# Side-chain variants of a minibinder against PhnB

The starting design was an 81-residue minibinder that laid a β-sheet and its adjoining loops against the PhnB protein from Bacillaceae. All structures were computed, and every statement about binding is a prediction drawn from the modelled interface, not a measurement.

Target sequence: MSVKIRPYLMMNGNGKEAVHYYEKTLGADVVEFITYGDMPDPPSEDLKGLVAHAKLNIGGAEIMLSDSPSTMPVQQGNQVTICISTTEVEKSKRFFDALQPEGQVKMPFQATSFSPGYGSLTDKFGVTFLIDTEVESIR

Starting design: DNHPDDEIVLVPRFYHRGRLYVAIARVRPPSGASPNRRLARVVVVIKDRRGRVTFRKFAIIVPRDMSDWDIQDEVRRAATQ

Folding the sequences together gives this model.
Amino acid sequence: MSVKIRPYLMMNGNGKEAVHYYEKTLGADVVEFITYGDMPDPPSEDLKGLVAHAKLNIGGAEIMLSDSPSTMPVQQGNQVTICISTTEVEKSKRFFDALQPEGQVKMPFQATSFSPGYGSLTDKFGVTFLIDTEVESIR
Amino acid sequence: DNHPDDEIVLVPRFYHRGRLYVAIARVRPPSGASPNRRLARVVVVIKDRRGRVTFRKFAIIVPRDMSDWDIQDEVRRAATQ
Repeated sequence: MSVKIRPYLMMNGNGKEAVHYYEKTLGADVVEFITYGDMPDPPSEDLKGLVAHAKLNIGGAEIMLSDSPSTMPVQQGNQVTICISTTEVEKSKRFFDALQPEGQVKMPFQATSFSPGYGSLTDKFGVTFLIDTEVESIR
Repeated sequence: DNHPDDEIVLVPRFYHRGRLYVAIARVRPPSGASPNRRLARVVVVIKDRRGRVTFRKFAIIVPRDMSDWDIQDEVRRAATQ
């Protein structure tokens, strides 16, 4: 008996763009990718590009996303953040810098009392990330 | 097969017995011959745990006033039978 927790990102019609963006910015591998246009008898042009299902792998972790149907409108909240943790400040900074364009920085990437590299931002898709560098064990 | 008055209802992915399902329902408006019912033509993509993809097409009859949410639920039920 096992349990897995995976973020499921609800996109607002731009899910295909988001998949390509996370491939570029986070080095995501596309594990599964289905659009409504991939189906037999595809829908009209305005719907065929919508993502019905996508699963990405980033460093062994899985993230899923799809475009929300009109029956389930997307609303931005502030209670949940995706934390990306690395062990290398330079890698964390690359993720932060790659996600920053067209986004909003919430906390500039910087050293803190508890992390050598830590920052937070909301990206261009409205997804909020906390980028954290884990401190290695003291000798 | 595509009728210009059909309503398109997208059915987001769901899982059943380890298989991934995605579906589209094309819902025909009621006609004078069937004023209280709508024909919904359904296309389903099914992906198993090994990544093998199959397709199903079928039709269901739904009440004229059934909401899109309930149509999605009926499609999920019919697709897994």

Binder residues Ile24, Arg26, Val43, Val45, Phe55 and Lys57 gathered around the target loop running from Met39 to Pro43. The binder's Ile8 and Leu10 met two helical target residues, Leu47 and Tyr36, while its Arg13, Leu20 and Val22 reached the target's strands.

## 1. R13H

Binder loop residue Arg13 hydrogen-bonded to target Tyr8 and His53 and lay against both, as well as Met64. Replacing it with histidine left predicted binding about the same. The shorter side chain touched only Tyr8, which suggests that arginine's hydrogen bonds brought little net benefit.

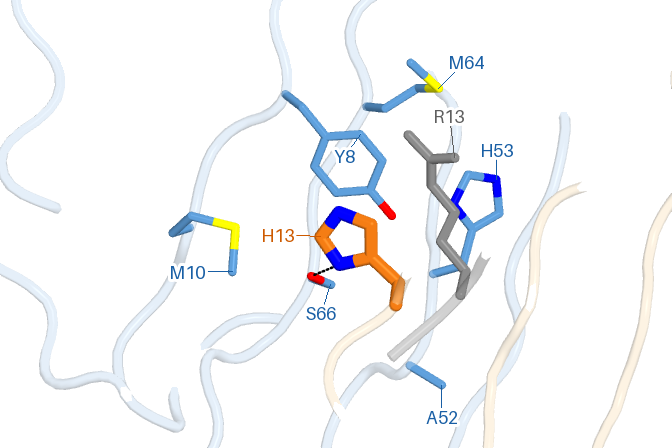
R13H, with the old side chain in gray, the new one in orange and target residues, including Tyr8, His53 and Met64, in blue. The close-ups each come from a single predicted structure, whose polar contacts are dashed; only those that persist from model to model count as bonds in the text.

## 2. R13I

This candidate exchanged the same arginine, with its bonds to target Tyr8 and His53, for isoleucine. Binding was predicted to hold steady. Isoleucine rested against target Tyr8, Ala52 and His53, so nonpolar contact apparently served about as well as polar contact.

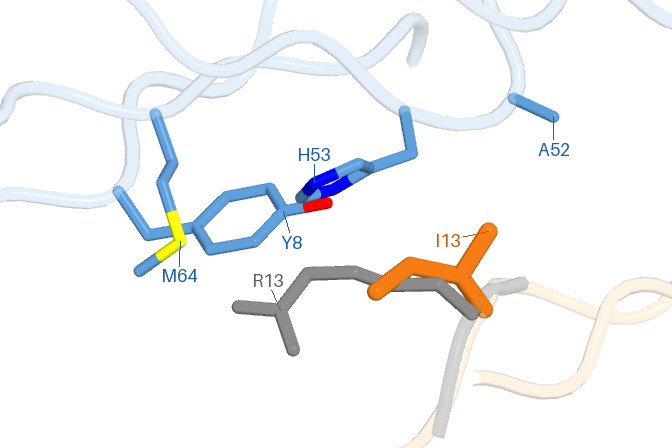
R13I beside target Tyr8, Ala52, His53 and Met64.

## 3. F55Y

Phe55, on the binder's fifth strand, lay against target Pro40 and was changed to tyrosine. The edit had no appreciable effect on predicted binding. Tyrosine kept the contact, as might be expected when either aromatic ring can stack on proline.

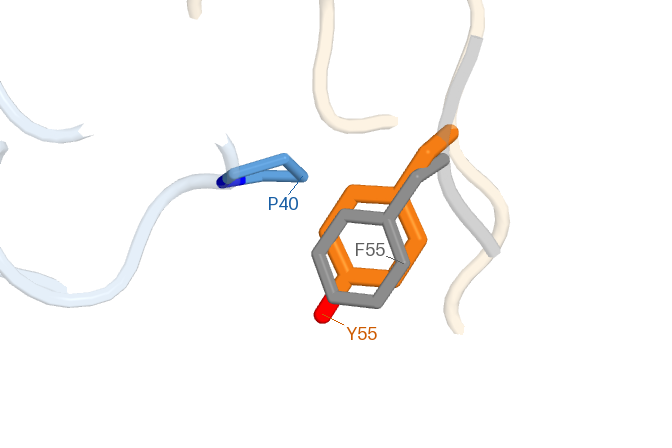
F55Y beside target Pro40.

## 4. V22W

Tryptophan replaced Val22, which touched target Tyr36 and Ala52 from the binder's third strand. Predicted binding stayed level. The indole reached target Ile34, Met39 and Ala52, but binder Pro12 and Leu20 lost their contacts, so gains and losses may have cancelled.

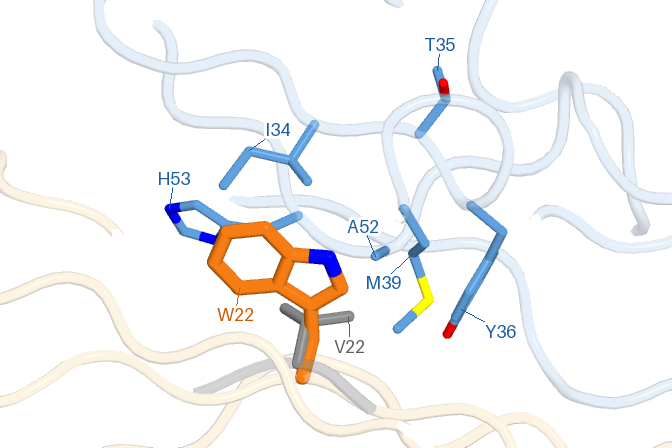
V22W among target Ile34, Tyr36, Met39 and Ala52.

## 5. K47H

On the binder's fourth strand, Lys47 only grazed target Val31 and Glu32. Histidine in its place was predicted neither to boost nor to diminish binding. Its ring settled against target Ile34, a contact that seemed to add little.

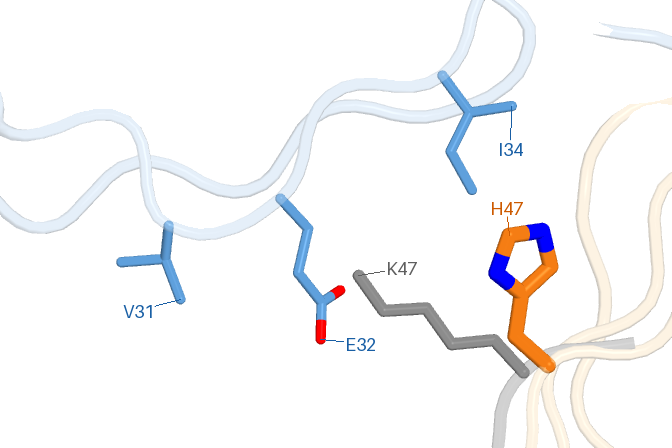
K47H near target Val31, Glu32 and Ile34.

## 6. I8V

Ile8, on the binder's first strand, leaned on target Leu47 and was shortened to valine. The candidate was predicted to bind much like the starting design. Valine still reached Leu47, suggesting that the extra carbon was dispensable.

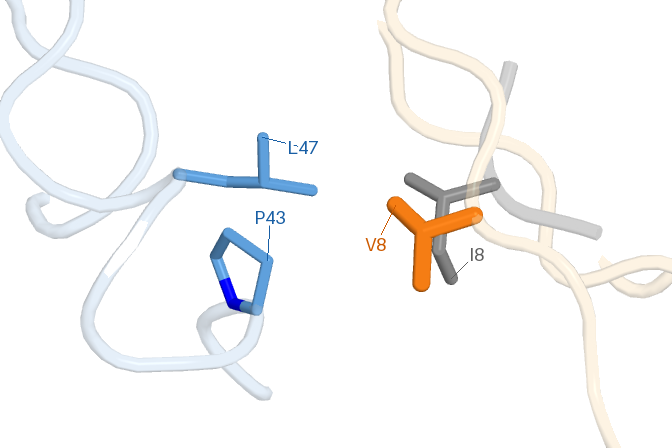
I8V near target Pro43 and Leu47.

## 7. L20M

Methionine replaced Leu20, which met target His53 from the binder's third strand. Little changed in predicted binding. The flexible side chain kept His53 and extended to target Ile34, but the wider reach brought no evident advantage, and the starting design remained the best design so far.

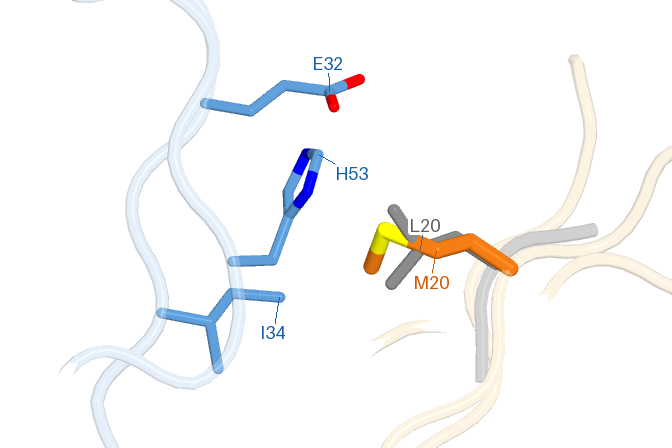
L20M beside target Glu32, Ile34 and His53.

## 8. I24F

Ile24, on the binder's third strand, sat among target Tyr36, Met39 and Pro43. Changing it to phenylalanine was predicted to boost binding. The ring kept those partners and added Pro42, while binder Arg26 gained a salt bridge to target Asp41. A broad aromatic face probably fitted this proline-rich loop better than a branched side chain. I24F was carried forward.

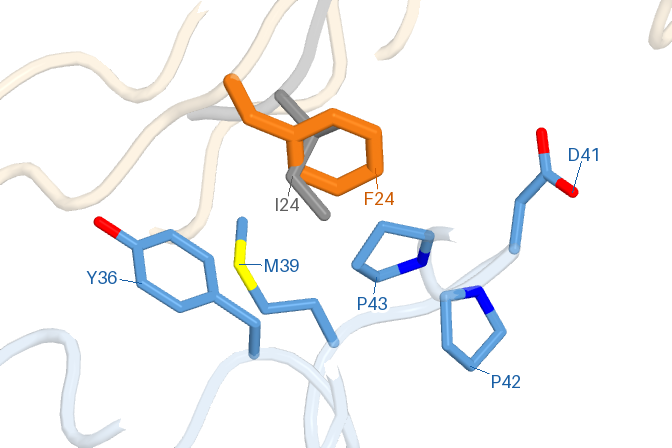
I24F among target Tyr36, Met39, Pro42 and Pro43.

## 9. L10W

Leu10, on the binder's first strand, rested on target Tyr36 and was enlarged to tryptophan. This was predicted to diminish binding sharply. No reliable bound arrangement emerged, so new contacts could not be assigned. The indole may have been too large for the space beside Tyr36.

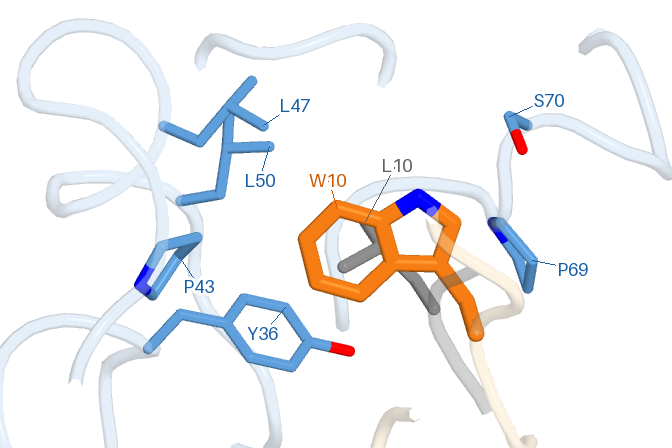
L10W near target Tyr36, Leu47, Leu50 and Pro69.

## 10. V43Y

Tyrosine replaced Val43, which touched target Met39 and Pro40 from the binder's fourth strand. Predicted binding diminished. Tyrosine lay against target Asp41 and hydrogen-bonded to it, giving up both earlier contacts. Its bulky ring may have been hard to accommodate so close to the loop.

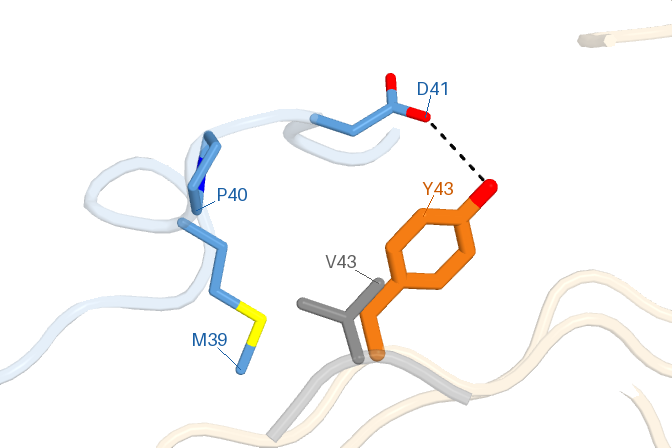
V43Y beside target Met39, Pro40 and Asp41.

## 11. R26F

From the binder's third strand, Arg26 hydrogen-bonded to the backbone of target Asp41 and Pro42 and formed a salt bridge with Asp41. Phenylalanine there was predicted to diminish binding greatly, and the candidate could not be placed on the target with confidence. A phenyl ring offers neither charge nor hydrogen-bond donors, so the edit probably removed a polar anchor.

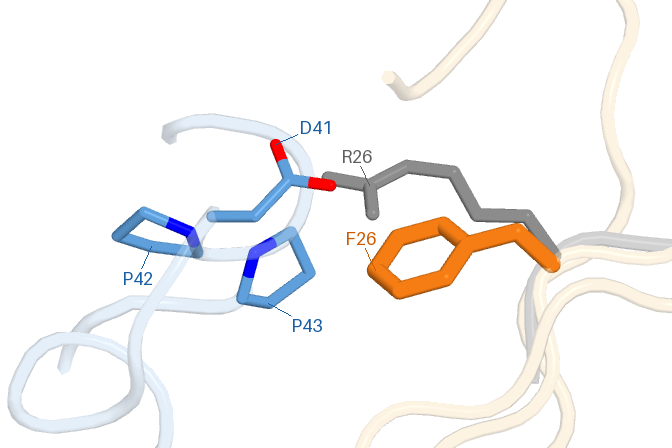
R26F laid onto the earlier design's pose, with target Asp41, Pro42 and Pro43.

## 12. V22Y

In the best design so far, binder Val22 contacted target Met39 and Ala52. An edit to tyrosine was predicted to diminish binding. The ring added target Ile34 and His53, but binder Phe24 lost contact with target Tyr36. Because the larger tryptophan had been tolerated beside Ile24, size alone was an unlikely cause; crowding with Phe24 or a poorly placed hydroxyl was more plausible.

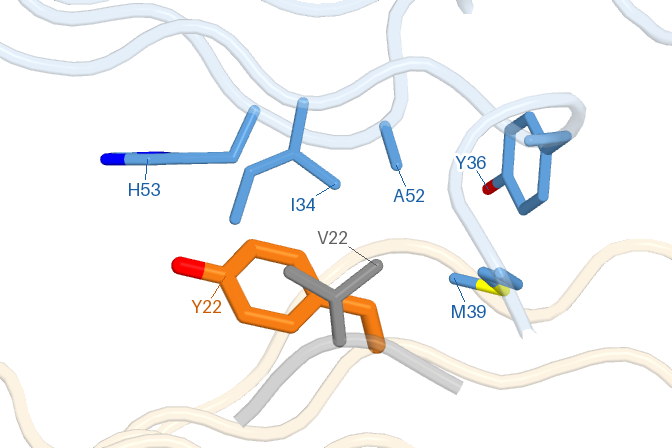
V22Y among target Ile34, Tyr36, Met39, Ala52 and His53.

## 13. V45R

Val45, on the binder's fourth strand, touched target Met39 and was changed to arginine. The result was a predicted boost in binding. Arginine spanned target Ile34 and Met39 without forming a salt bridge, so its long side chain likely acted as a packing surface. Binder Lys47 also paired with target Glu32, and binder Arg13 gained a main-chain hydrogen bond with target Ala52. V45R joined I24F in the best design so far.

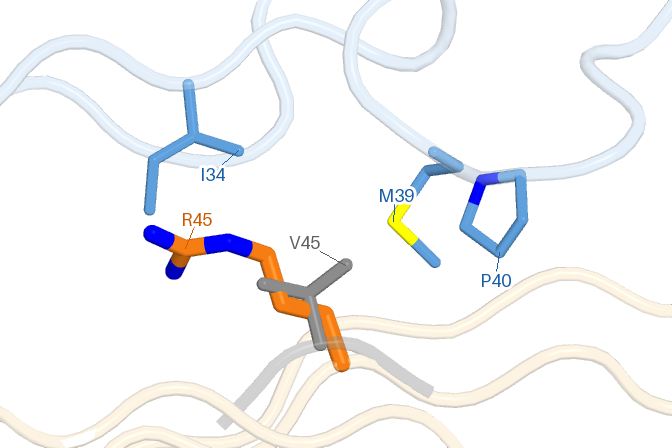
V45R beside target Ile34, Met39 and Pro40.

## 14. V43D

Aspartate replaced binder Val43, which lay against target Met39 and Pro40. Predicted binding was essentially unchanged, and valine was retained. Aspartate lost both contacts and brought a like charge near target Asp41, although a new salt bridge from binder Lys57 to Asp41 may have compensated. Lost valine contacts alone therefore seemed insufficient to explain the tyrosine result.

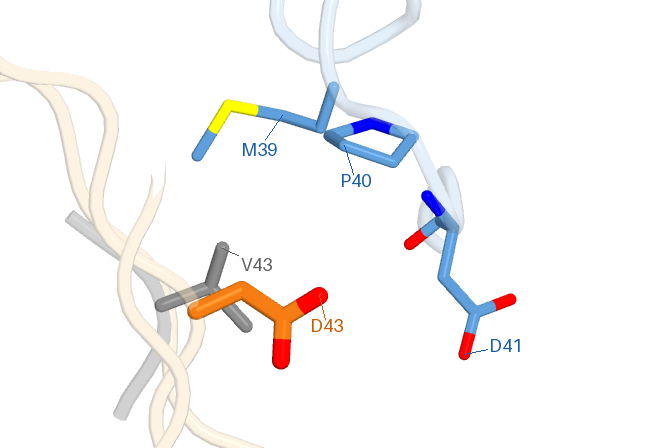
V43D beside target Met39, Pro40 and Asp41.

## 15. F55K

Binder Phe55, the ring against target Pro40, became lysine. This candidate showed diminished binding in the prediction. Lysine still touched Pro40, but the main-chain bond between binder Arg13 and target Ala52 disappeared. Since tyrosine had been tolerated, the proline probably favored a flat ring over a flexible, charged chain.

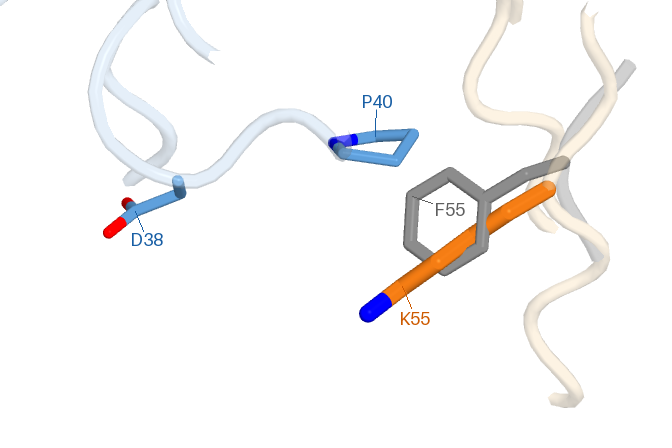
F55K near target Asp38 and Pro40.

## 16. L10V

Binder Leu10, in contact with target Tyr36, was trimmed to valine. The edit was predicted to diminish binding. Valine touched target Tyr36 and Pro69, while the bond from binder Arg13 to target Ala52 was again lost. Together with the tryptophan result, this suggested that leucine's length and shape helped seat the neighboring binder loop.

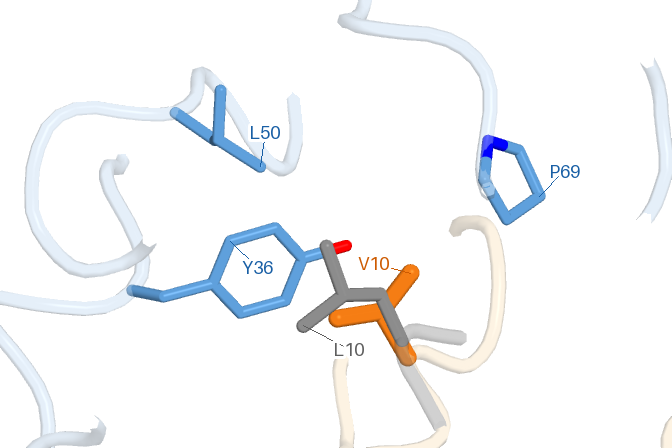
L10V near target Tyr36, Leu50 and Pro69.

## 17. P12M

Methionine replaced Pro12, a binder loop residue that met target Pro69. Diminished binding was predicted. Methionine found no lasting partner, and the binder shifted, separating its Ile8 and Leu10 from target Leu47 and Tyr36. Proline's rigid backbone may have held the loop in a shape that supported those contacts.

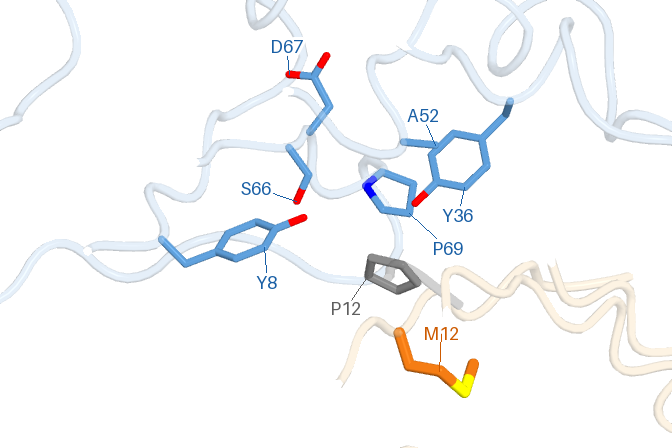
P12M near target Tyr8, Tyr36, Ser66 and Pro69.

## 18. R13G

Binder Arg13 now lay against target Tyr8, His53 and Met64, with its backbone bonded to that of Ala52. Removing the side chain with an edit to glycine was predicted to boost binding. Glycine kept the Ala52 bond and made a backbone hydrogen bond to Tyr8, while binder Tyr15 gained packing and a hydrogen bond with target His53. As histidine and isoleucine had been neutral in the starting design, the benefit plausibly came from the room or backbone freedom peculiar to glycine. R13G was carried forward.

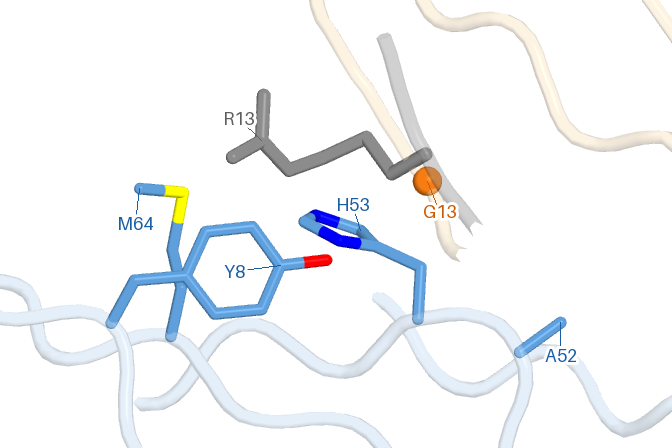
R13G beside target Tyr8, Ala52, His53 and Met64.

## 19. N2R

Asn2, in the binder's N-terminal loop, only brushed target Asp41 and was changed to arginine. Predicted binding stayed about level, and the edit was not kept. Arginine formed a salt bridge with Asp41 and a hydrogen bond to the backbone of target Pro42. Binder Arg26 already engaged both, which may have made a second arginine redundant.

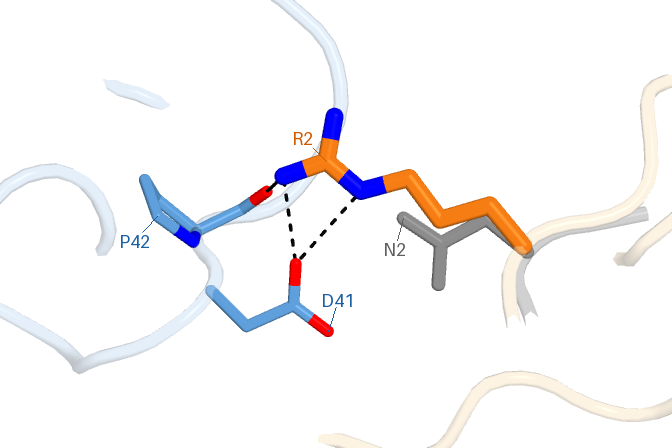
N2R near target Asp41 and Pro42.

## The final design and the target's preferences

The best design overall combined I24F, V45R and R13G. It was predicted to bind far better than the starting design, with a confidently modelled interface.

Final design: DNHPDDEIVLVPGFYHRGRLYVAFARVRPPSGASPNRRLARVVVRIKDRRGRVTFRKFAIIVPRDMSDWDIQDEVRRAATQ

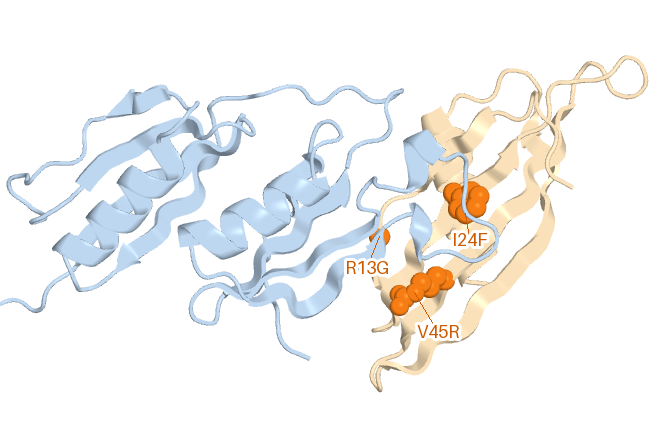
The final complex, with the target in pale blue, the binder in pale orange and side chains that differ from the start as orange spheres.

At the target's Met39 to Pro43 loop, the predictions favored aromatic rings at binder positions 24 and 55 against the prolines, Arg26 to hold Asp41 and the loop backbone, and a long arginine at 45 across target Ile34 and Met39. At the target's strands, they favored glycine at binder position 13, whose backbone bonded to Tyr8 and Ala52 while binder Tyr15 engaged target His53, Lys55 and Met64. Binder Leu10 and Pro12 appeared to set the fit against target Tyr36 and Pro69.

The predictions most strongly disfavored tryptophan at binder position 10 and phenylalanine at 26. They also disfavored valine at 10, methionine at 12, tyrosine at 22 or 43, and lysine at 55. Extra contacts from positions 2, 20 and 47 brought no predicted gain. Overall, the models favored close nonpolar fit around the target loop, an intact arginine anchor and room for backbone hydrogen bonds at the strands.